# Editing an antibody against GlcE

The target is glycolate oxidase subunit GlcE from Alphaproteobacteria, possibly a single domain of it: MKHAGPAALDALAPLLEAIRARPGLTERKPGVFYRKHQAWLHFHEDPAGLFADLKVEGDWKRFDVTDAAGGVALVACLDAEIGA

The starting antibody Fv, numbered sequentially along each chain, is: VH: EVQLQESGPSLVKPSQTLSLTCSVTGDSVSAGLLSWIRKFPGNKLEYMGYINVYRPPQYHPSLKSRISITRDTSKNQYYLQLNSVTTEDTATYYCASIYDMVWGAGTTVTVSS VL: DIVLTQSPATLSVTPGDSVSLSCRASQSVSFLLHWYQQKSHESPRLLIKYTSRLDSGIPSRFSGSGSGTDFTLSINSVETEDFGMYFCQQRKGPPYTFGGGTKLEIK

Predicted structure:
Amino acid sequence: MKHAGPAALDALAPLLEAIRARPGLTERKPGVFYRKHQAWLHFHEDPAGLFADLKVEGDWKRFDVTDAAGGVALVACLDAEIGA
Amino acid sequence: EVQLQESGPSLVKPSQTLSLTCSVTGDSVSAGLLSWIRKFPGNKLEYMGYINVYRPPQYHPSLKSRISITRDTSKNQYYLQLNSVTTEDTATYYCASIYDMVWGAGTTVTVSS
Amino acid sequence: DIVLTQSPATLSVTPGDSVSLSCRASQSVSFLLHWYQQKSHESPRLLIKYTSRLDSGIPSRFSGSGSGTDFTLSINSVETEDFGMYFCQQRKGPPYTFGGGTKLEIK
Repeated sequence: MKHAGPAALDALAPLLEAIRARPGLTERKPGVFYRKHQAWLHFHEDPAGLFADLKVEGDWKRFDVTDAAGGVALVACLDAEIGA
Repeated sequence: EVQLQESGPSLVKPSQTLSLTCSVTGDSVSAGLLSWIRKFPGNKLEYMGYINVYRPPQYHPSLKSRISITRDTSKNQYYLQLNSVTTEDTATYYCASIYDMVWGAGTTVTVSS
Repeated sequence: DIVLTQSPATLSVTPGDSVSLSCRASQSVSFLLHWYQQKSHESPRLLIKYTSRLDSGIPSRFSGSGSGTDFTLSINSVETEDFGMYFCQQRKGPPYTFGGGTKLEIK
């Protein structure tokens, strides 16, 4: 599994745009988000699909975001972490 | 392959509601994402709003009180309603799926008595 | 709202000239700046996404550069098919505003 490349990020663009609309995030590199100056959310690609790693209570939680249902699950968890 | 086509009236009277349909054919747009954009006389583009699966519809603040963007998944159609139009709303209206790299052909709407 | 200011408003050139079009944002949009071309009676066409990535099928005479608040679209050796309107759009956050456009016209 490796960091998501340009083609994978293009496939994730609608999800990434929704994430960018949330407050308090800094996208230091395409698909790599920081919150409170710490690495918080980033994306990977794999032959099995597309994945997001979100920092939840100090640990990384992995989401399968290959399809929209997984993206919705990620956004719900992300919003709970932000307190929005 | 995705194609978009706008349809609706070409003439609307002031104070009426402008209603447009975007018909999607071929395939579905990615993430259900559909934007409405208009081009005024004088070549100015205005982003009006969009809808997708990851968030509630998002509208330009200047239009928020009178705009609605909705979707009918069974018909693969998206709708724009703009209430209480004035002559200032005369424009060419586009639906677009930016990340599928497709725009509709546009439909020109004139608001006049 | 993030305001995008494009300059010049009109640029008159002869085919073969090289030109640069400016887009300046009222606040940082990071790398999230796209360029569109619109010819008469046509829908807008994406040229460059994310500041500098040419969209598929776009001629290599087009290039984009910049970051943050200052962005440039360059056309090396303008061809007759390049005349028309050019718009920048930011996608950092909603509303996803457009610049006022630059008209590229034949001298």

All structures and outcomes here are computed predictions, judged at the interface, and none is measured.

## Heavy Tyr54→Met and light Lys92→Glu

What happens when heavy Tyr54, lying against target Pro14, Leu15, Ala18, Ala68, Gly71 and Val72, becomes methionine, and light Lys92, grazing target Arg20, becomes glutamate?

Computed binding falls sharply from the baseline, the best design so far, and no reliable pose emerges. A thin, flexible chain may cover this nonpolar patch less well than a ring, though the charge reversal could also contribute.

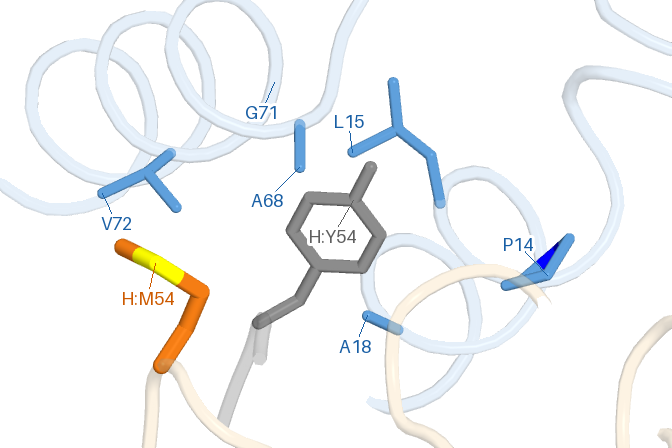
Heavy Tyr54→Met on the baseline's pose near target Pro14, Leu15, Ala18 and Val72, with the old side chain gray, the new one orange and target residues blue. Each close-up shows one of several predicted models, with close polar atoms joined by dashes; the text counts only contacts that most of the models share.

## Heavy Leu33→Gln

How does glutamine fare in place of heavy Leu33, which rests on target Pro14?

Computed binding goes up, and this design becomes the baseline. Gln33 keeps the proline contact and adds a hydrogen bond to target Glu17, which leucine's side chain cannot make. That bond probably outweighs a new close approach between the like charges of heavy Arg55 and target Arg22.

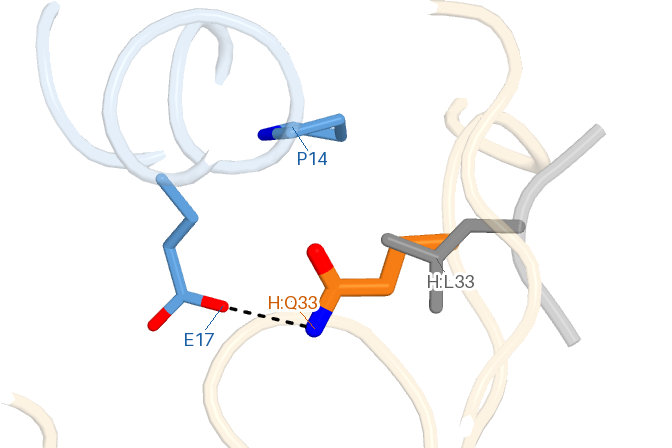
Heavy Leu33→Gln with target Pro14 and Glu17.

## Heavy Gly32→Met and Ile98→Leu

Heavy Gly32 brushes target Pro14, and heavy Ile98 packs against it. What do methionine and leucine do in their places?

The ranking is essentially unchanged, so the baseline stays. Neither new residue holds a steady target contact, suggesting that these touches on Pro14 matter little in this design.

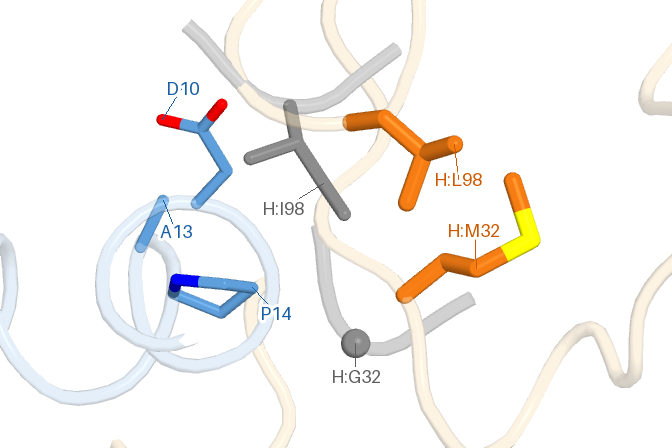
Heavy Gly32→Met and Ile98→Leu with target Asp10, Ala13 and Pro14.

## Light Arg53→Asn and Arg91→Gly

Light Arg53 rests on target Pro6 and forms a salt bridge with target Asp10, while light Arg91 bridges to target Glu17. What follows when they become asparagine and glycine?

The calculation strongly disfavors the pair and finds no dependable pose. Both edits remove a positive partner for an acidic target residue, a likely cause, although their shares cannot be separated.

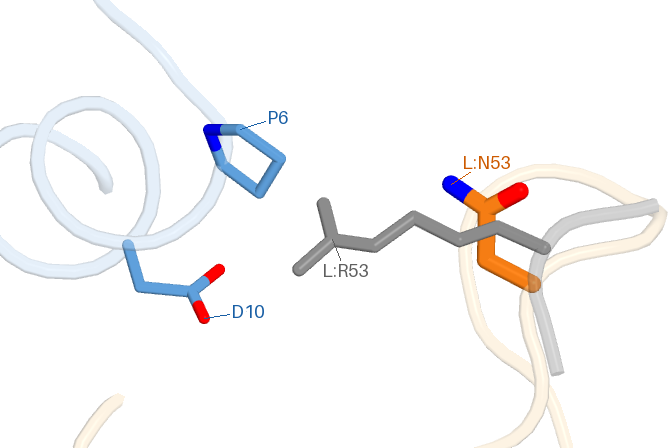
Light Arg53→Asn with target Pro6 and Asp10.

## Light Tyr50→Arg

What does arginine do in place of light Tyr50, which hydrogen-bonds to target Arg20?

This design ranks worse. Arg50 forms a salt bridge with target Asp10, but light Arg53 loses its own. The edit appears to trade one bridge for another while giving up the bond to Arg20, and a new contact between heavy Tyr99 and target Pro14 does not compensate.

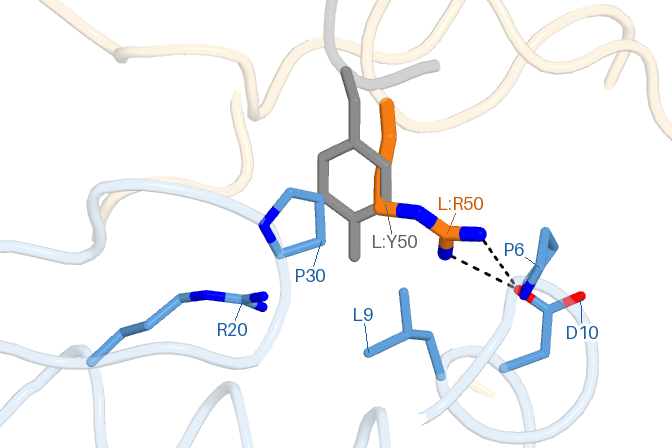
Light Tyr50→Arg with target Pro6, Asp10, Arg20 and Pro30.

## Heavy Ala31→Ile and Tyr99→Thr

Heavy Ala31 has no steady target contact, while heavy Tyr99 packs on target Ala13 and Glu17 and hydrogen-bonds to target Arg20. How do isoleucine and threonine compare?

The calculation favors this design, and both edits enter the baseline. Ile31 has no steady contact either, and Thr99 only skims target Asp10, Ala11, Ala13 and Pro14. These contacts do not explain the gain. A smaller residue may let its neighbors settle against the helix, but neither edit is tested alone.

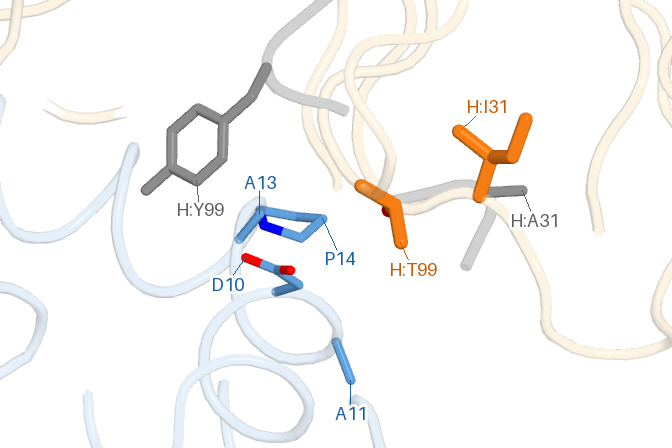
Heavy Tyr99→Thr and Ala31→Ile with target Asp10, Ala11, Ala13 and Pro14, the old binder laid onto the new pose.

## Light Phe31→Tyr and Arg53→Phe

What comes of tyrosine at light Phe31, which lies on target Glu27, Lys29 and Pro30, together with phenylalanine at light Arg53, the partner of target Pro6 and Asp10?

Computed binding drops steeply. Tyr31 hydrogen-bonds to Glu27 and keeps Pro30, but Phe53 makes no lasting contact. Heavy Thr99 packs more closely, while heavy Gln33 loses its bond to target Glu17. The missing Asp10 bridge and a shifted heavy chain may both contribute.

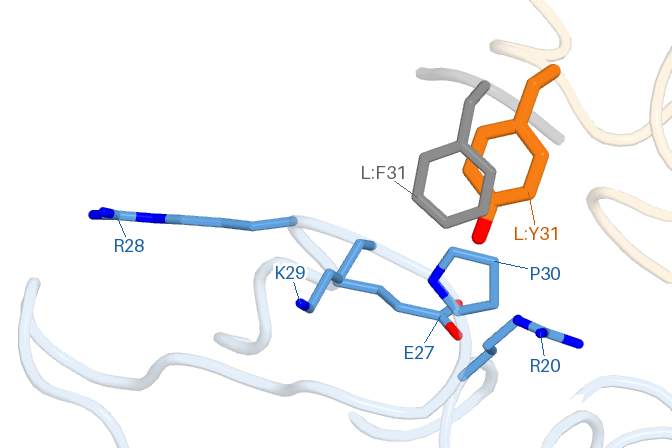
Light Phe31→Tyr with target Glu27, Lys29 and Pro30.

## Heavy Ile98→Thr and light Leu32→Phe

Heavy Ile98 now packs on target Ala13, Pro14 and Glu17, and light Leu32 on target Arg20. How do threonine and phenylalanine serve there?

The pair ranks worse than the baseline. Phe32 keeps Arg20 and reaches target Glu27, while Thr98 retains only Ala13. Reduced nonpolar cover on the helix is a possible cause, but the earlier design with Leu98 loses contact at no cost, so the bulkier Phe32 may matter too.

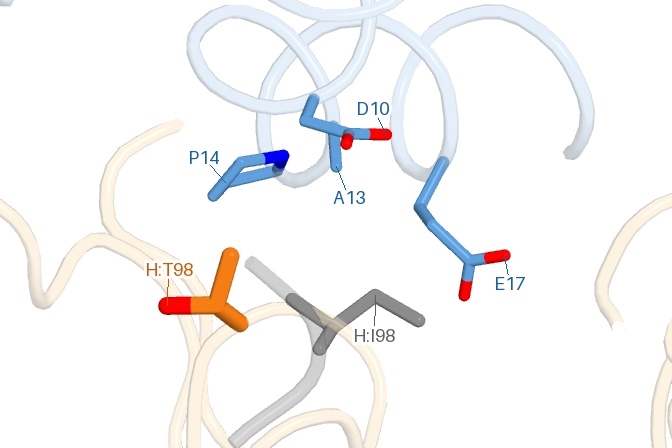
Heavy Ile98→Thr with target Ala13, Pro14 and Glu17.

## Heavy Tyr54→Thr and light Arg53→Asp

What if threonine replaces heavy Tyr54 on the nonpolar patch around target Leu15, and aspartate replaces light Arg53 opposite target Asp10?

Computed binding goes far down, with no trustworthy pose. Threonine is probably too short to span the patch, and aspartate would set one negative charge against another. Either could account for the loss.

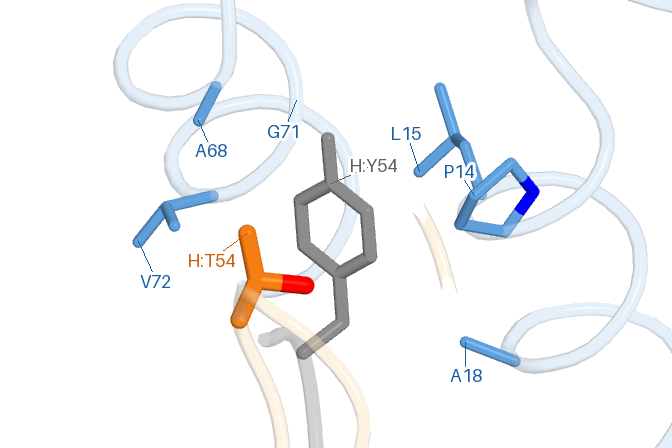
Heavy Tyr54→Thr on the baseline's pose near target Pro14, Leu15, Ala18 and Val72.

## Heavy Tyr54→Arg

How does arginine alone fare at heavy Tyr54, whose ring spans the target from Pro14 to Val72?

It is heavily disfavored by the calculation. Arg54 merely grazes Val72. Heavy Val53 picks up target Ala68, but the hydrogen bonds from heavy Gln33 and Asn52 disappear, as does heavy Ile98's contact with target Ala13. This isolated edit suggests that tyrosine both covers a surface unsuited to charge and steadies neighboring contacts.

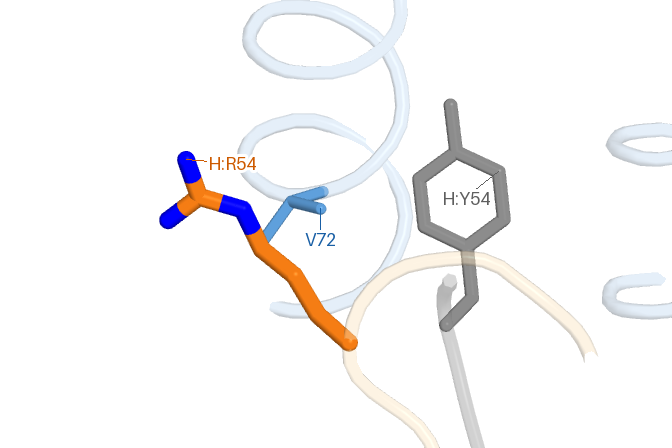
Heavy Tyr54→Arg with target Val72, the old binder laid onto the new pose.

## Light Arg91→Lys

Light Arg91 forms a salt bridge with target Glu17. What changes with lysine?

Computed binding goes down. Lys91 still makes the bridge, and heavy Gln33 gains packing on Glu17, so the contacts offer no clear explanation. Arginine's longer reach and flat, branched tip may simply fit the carboxylate better.

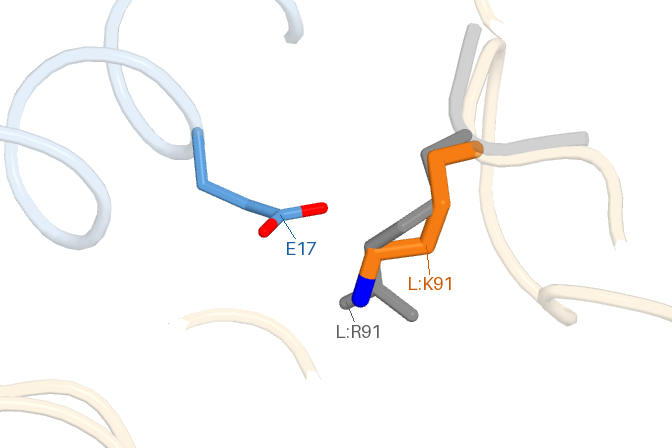
Light Arg91→Lys with target Glu17.

## Heavy Tyr54→His and light Phe31→Tyr

What results from swapping ring for ring at heavy Tyr54, on the patch around target Leu15, and light Phe31, on target Glu27, Lys29 and Pro30?

The design ranks much worse, and its pose is uncertain. Histidine is smaller and more polar than tyrosine, so it may suit the patch poorly. The added hydroxyl at light position 31 could also play a part.

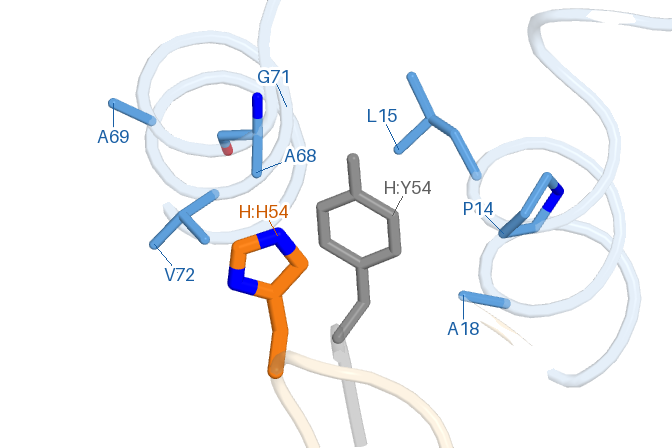
Heavy Tyr54→His on the baseline's pose near target Pro14, Leu15, Ala18 and Val72.

## Heavy Arg55→Phe and light Phe31→Ile

Heavy Arg55 just reaches target Ala21, while light Phe31 covers target Glu27, Lys29 and Pro30. What do phenylalanine and isoleucine bring, respectively?

They bring a large fall in computed binding. Phe55 packs on target Ala21 and Arg22, but Ile31 keeps only Pro30, and heavy Gln33's bond to target Glu17 breaks. The new packing apparently cannot offset these losses.

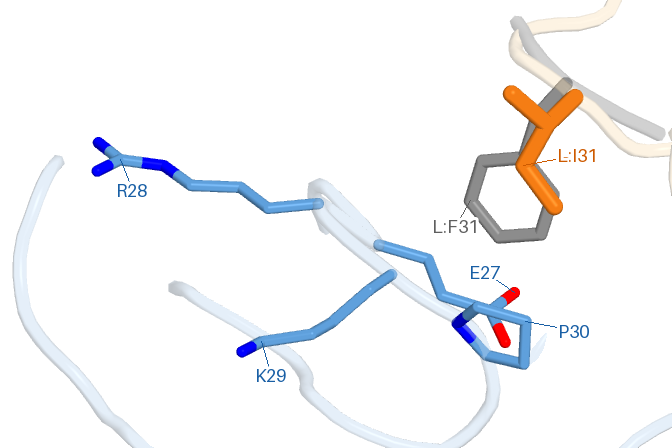
Light Phe31→Ile with target Glu27, Lys29 and Pro30.

## Heavy Asn52→Ile

What is the effect of isoleucine at heavy Asn52, which hydrogen-bonds to the backbone of target Pro14?

The calculation disfavors it. Ile52 packs on Pro14, but its side chain cannot donate a hydrogen bond. Although heavy Thr99 gains target Glu17, heavy Gln33 loses its bond there, and heavy Tyr54 and Ile98 lose target Ala68 and Ala13, respectively. Asparagine's small amide likely helps position these loops.

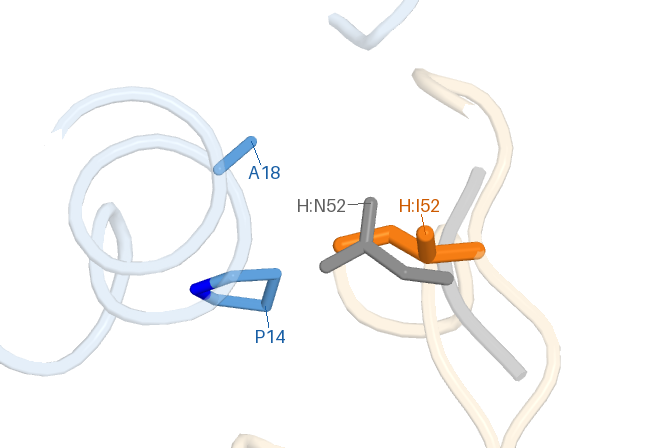
Heavy Asn52→Ile with target Pro14 and Ala18.

## Light Phe31→Leu and Tyr50→Ser

Light Phe31 and Tyr50 both rest on target Pro30, with Phe31 also touching target Glu27 and Lys29, and Tyr50 bonding to target Arg20. How do leucine and serine do?

This design ranks far below the baseline. Neither replacement stays in contact with the target. Broad rings often pack well against proline, and the smaller side chains probably fall short of this surface.

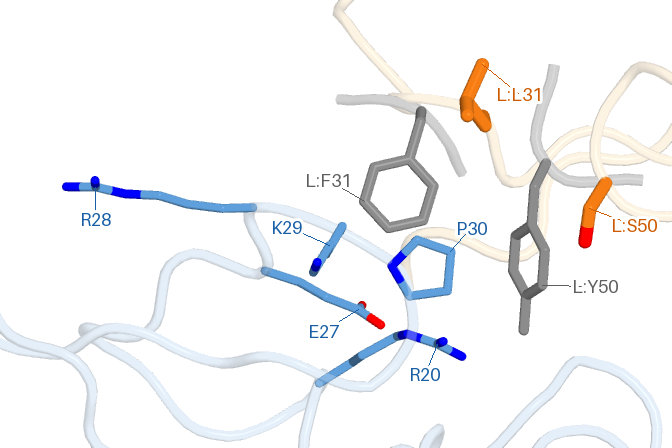
Light Phe31→Leu and Tyr50→Ser with target Arg20, Glu27, Lys29 and Pro30.

## Heavy Asn52→His and Thr99→Tyr

What happens when histidine replaces heavy Asn52, bonded to the backbone of target Pro14, and tyrosine returns at heavy Thr99, which skims the same helix?

Computed binding declines sharply. His52 preserves the backbone bond, and both new rings pack on Pro14. However, heavy Gln33 loses target Pro14 and Glu17, and heavy Ile98 loses target Ala13. The added bulk may crowd these neighbors out.

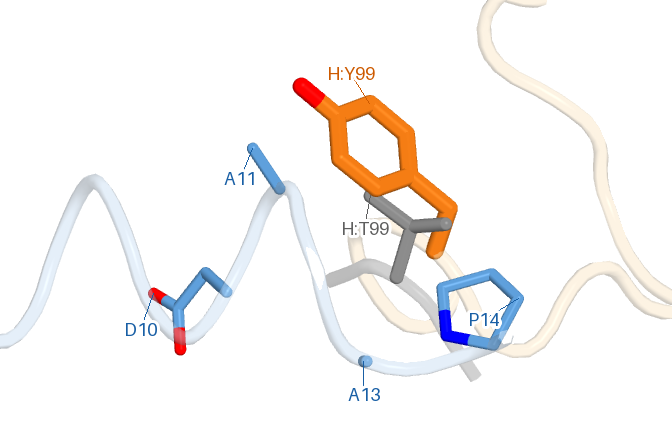
Heavy Thr99→Tyr with target Asp10, Ala11, Ala13 and Pro14.

## What the predictions favor

The best design carries heavy Ala31→Ile, Leu33→Gln and Tyr99→Thr. It ranks far better than the start and has a confidently predicted interface: VH: EVQLQESGPSLVKPSQTLSLTCSVTGDSVSIGQLSWIRKFPGNKLEYMGYINVYRPPQYHPSLKSRISITRDTSKNQYYLQLNSVTTEDTATYYCASITDMVWGAGTTVTVSS VL: DIVLTQSPATLSVTPGDSVSLSCRASQSVSFLLHWYQQKSHESPRLLIKYTSRLDSGIPSRFSGSGSGTDFTLSINSVETEDFGMYFCQQRKGPPYTFGGGTKLEIK

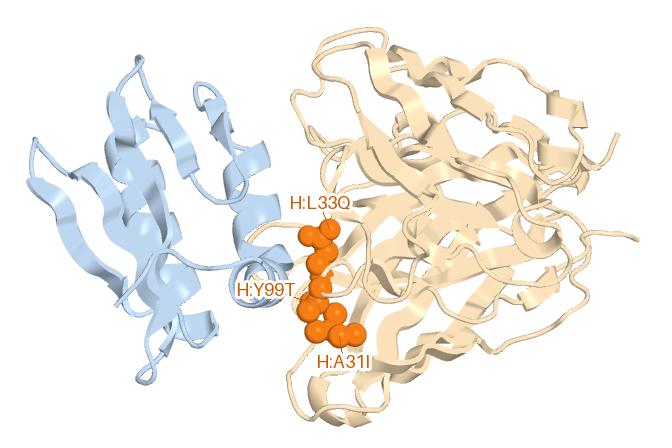
The final complex, with the target pale blue, the binder pale orange and side chains that differ from the start as orange spheres.

The predictions favor a large aromatic residue, heavy Tyr54, over the nonpolar patch of target Pro14, Leu15, Ala18, Ala68, Gly71 and Val72. Beside it they favor amides, with heavy Asn52 bonding to the Pro14 backbone and heavy Gln33 to target Glu17. Nonpolar heavy Ile98 and small heavy Thr99 lie along the same helix, though the evidence for each comes from paired edits.

The target's acids are matched by positive side chains: light Lys49 and Arg53 at Asp10, and light Arg91 at Glu17, where lysine ranks worse and light Tyr96 adds a hydrogen bond. Light Phe31 and Tyr50 supply rings around target Pro30, while Tyr50 and light Leu32 meet target Arg20.

The calculation disfavors charge on the nonpolar patch and a competing arginine at Asp10. Paired edits also argue against shrinking the aromatic residues at heavy 54 or light 31 and 50, removing the salt bridges, or crowding Pro14 at the expense of the bond between heavy Gln33 and target Glu17.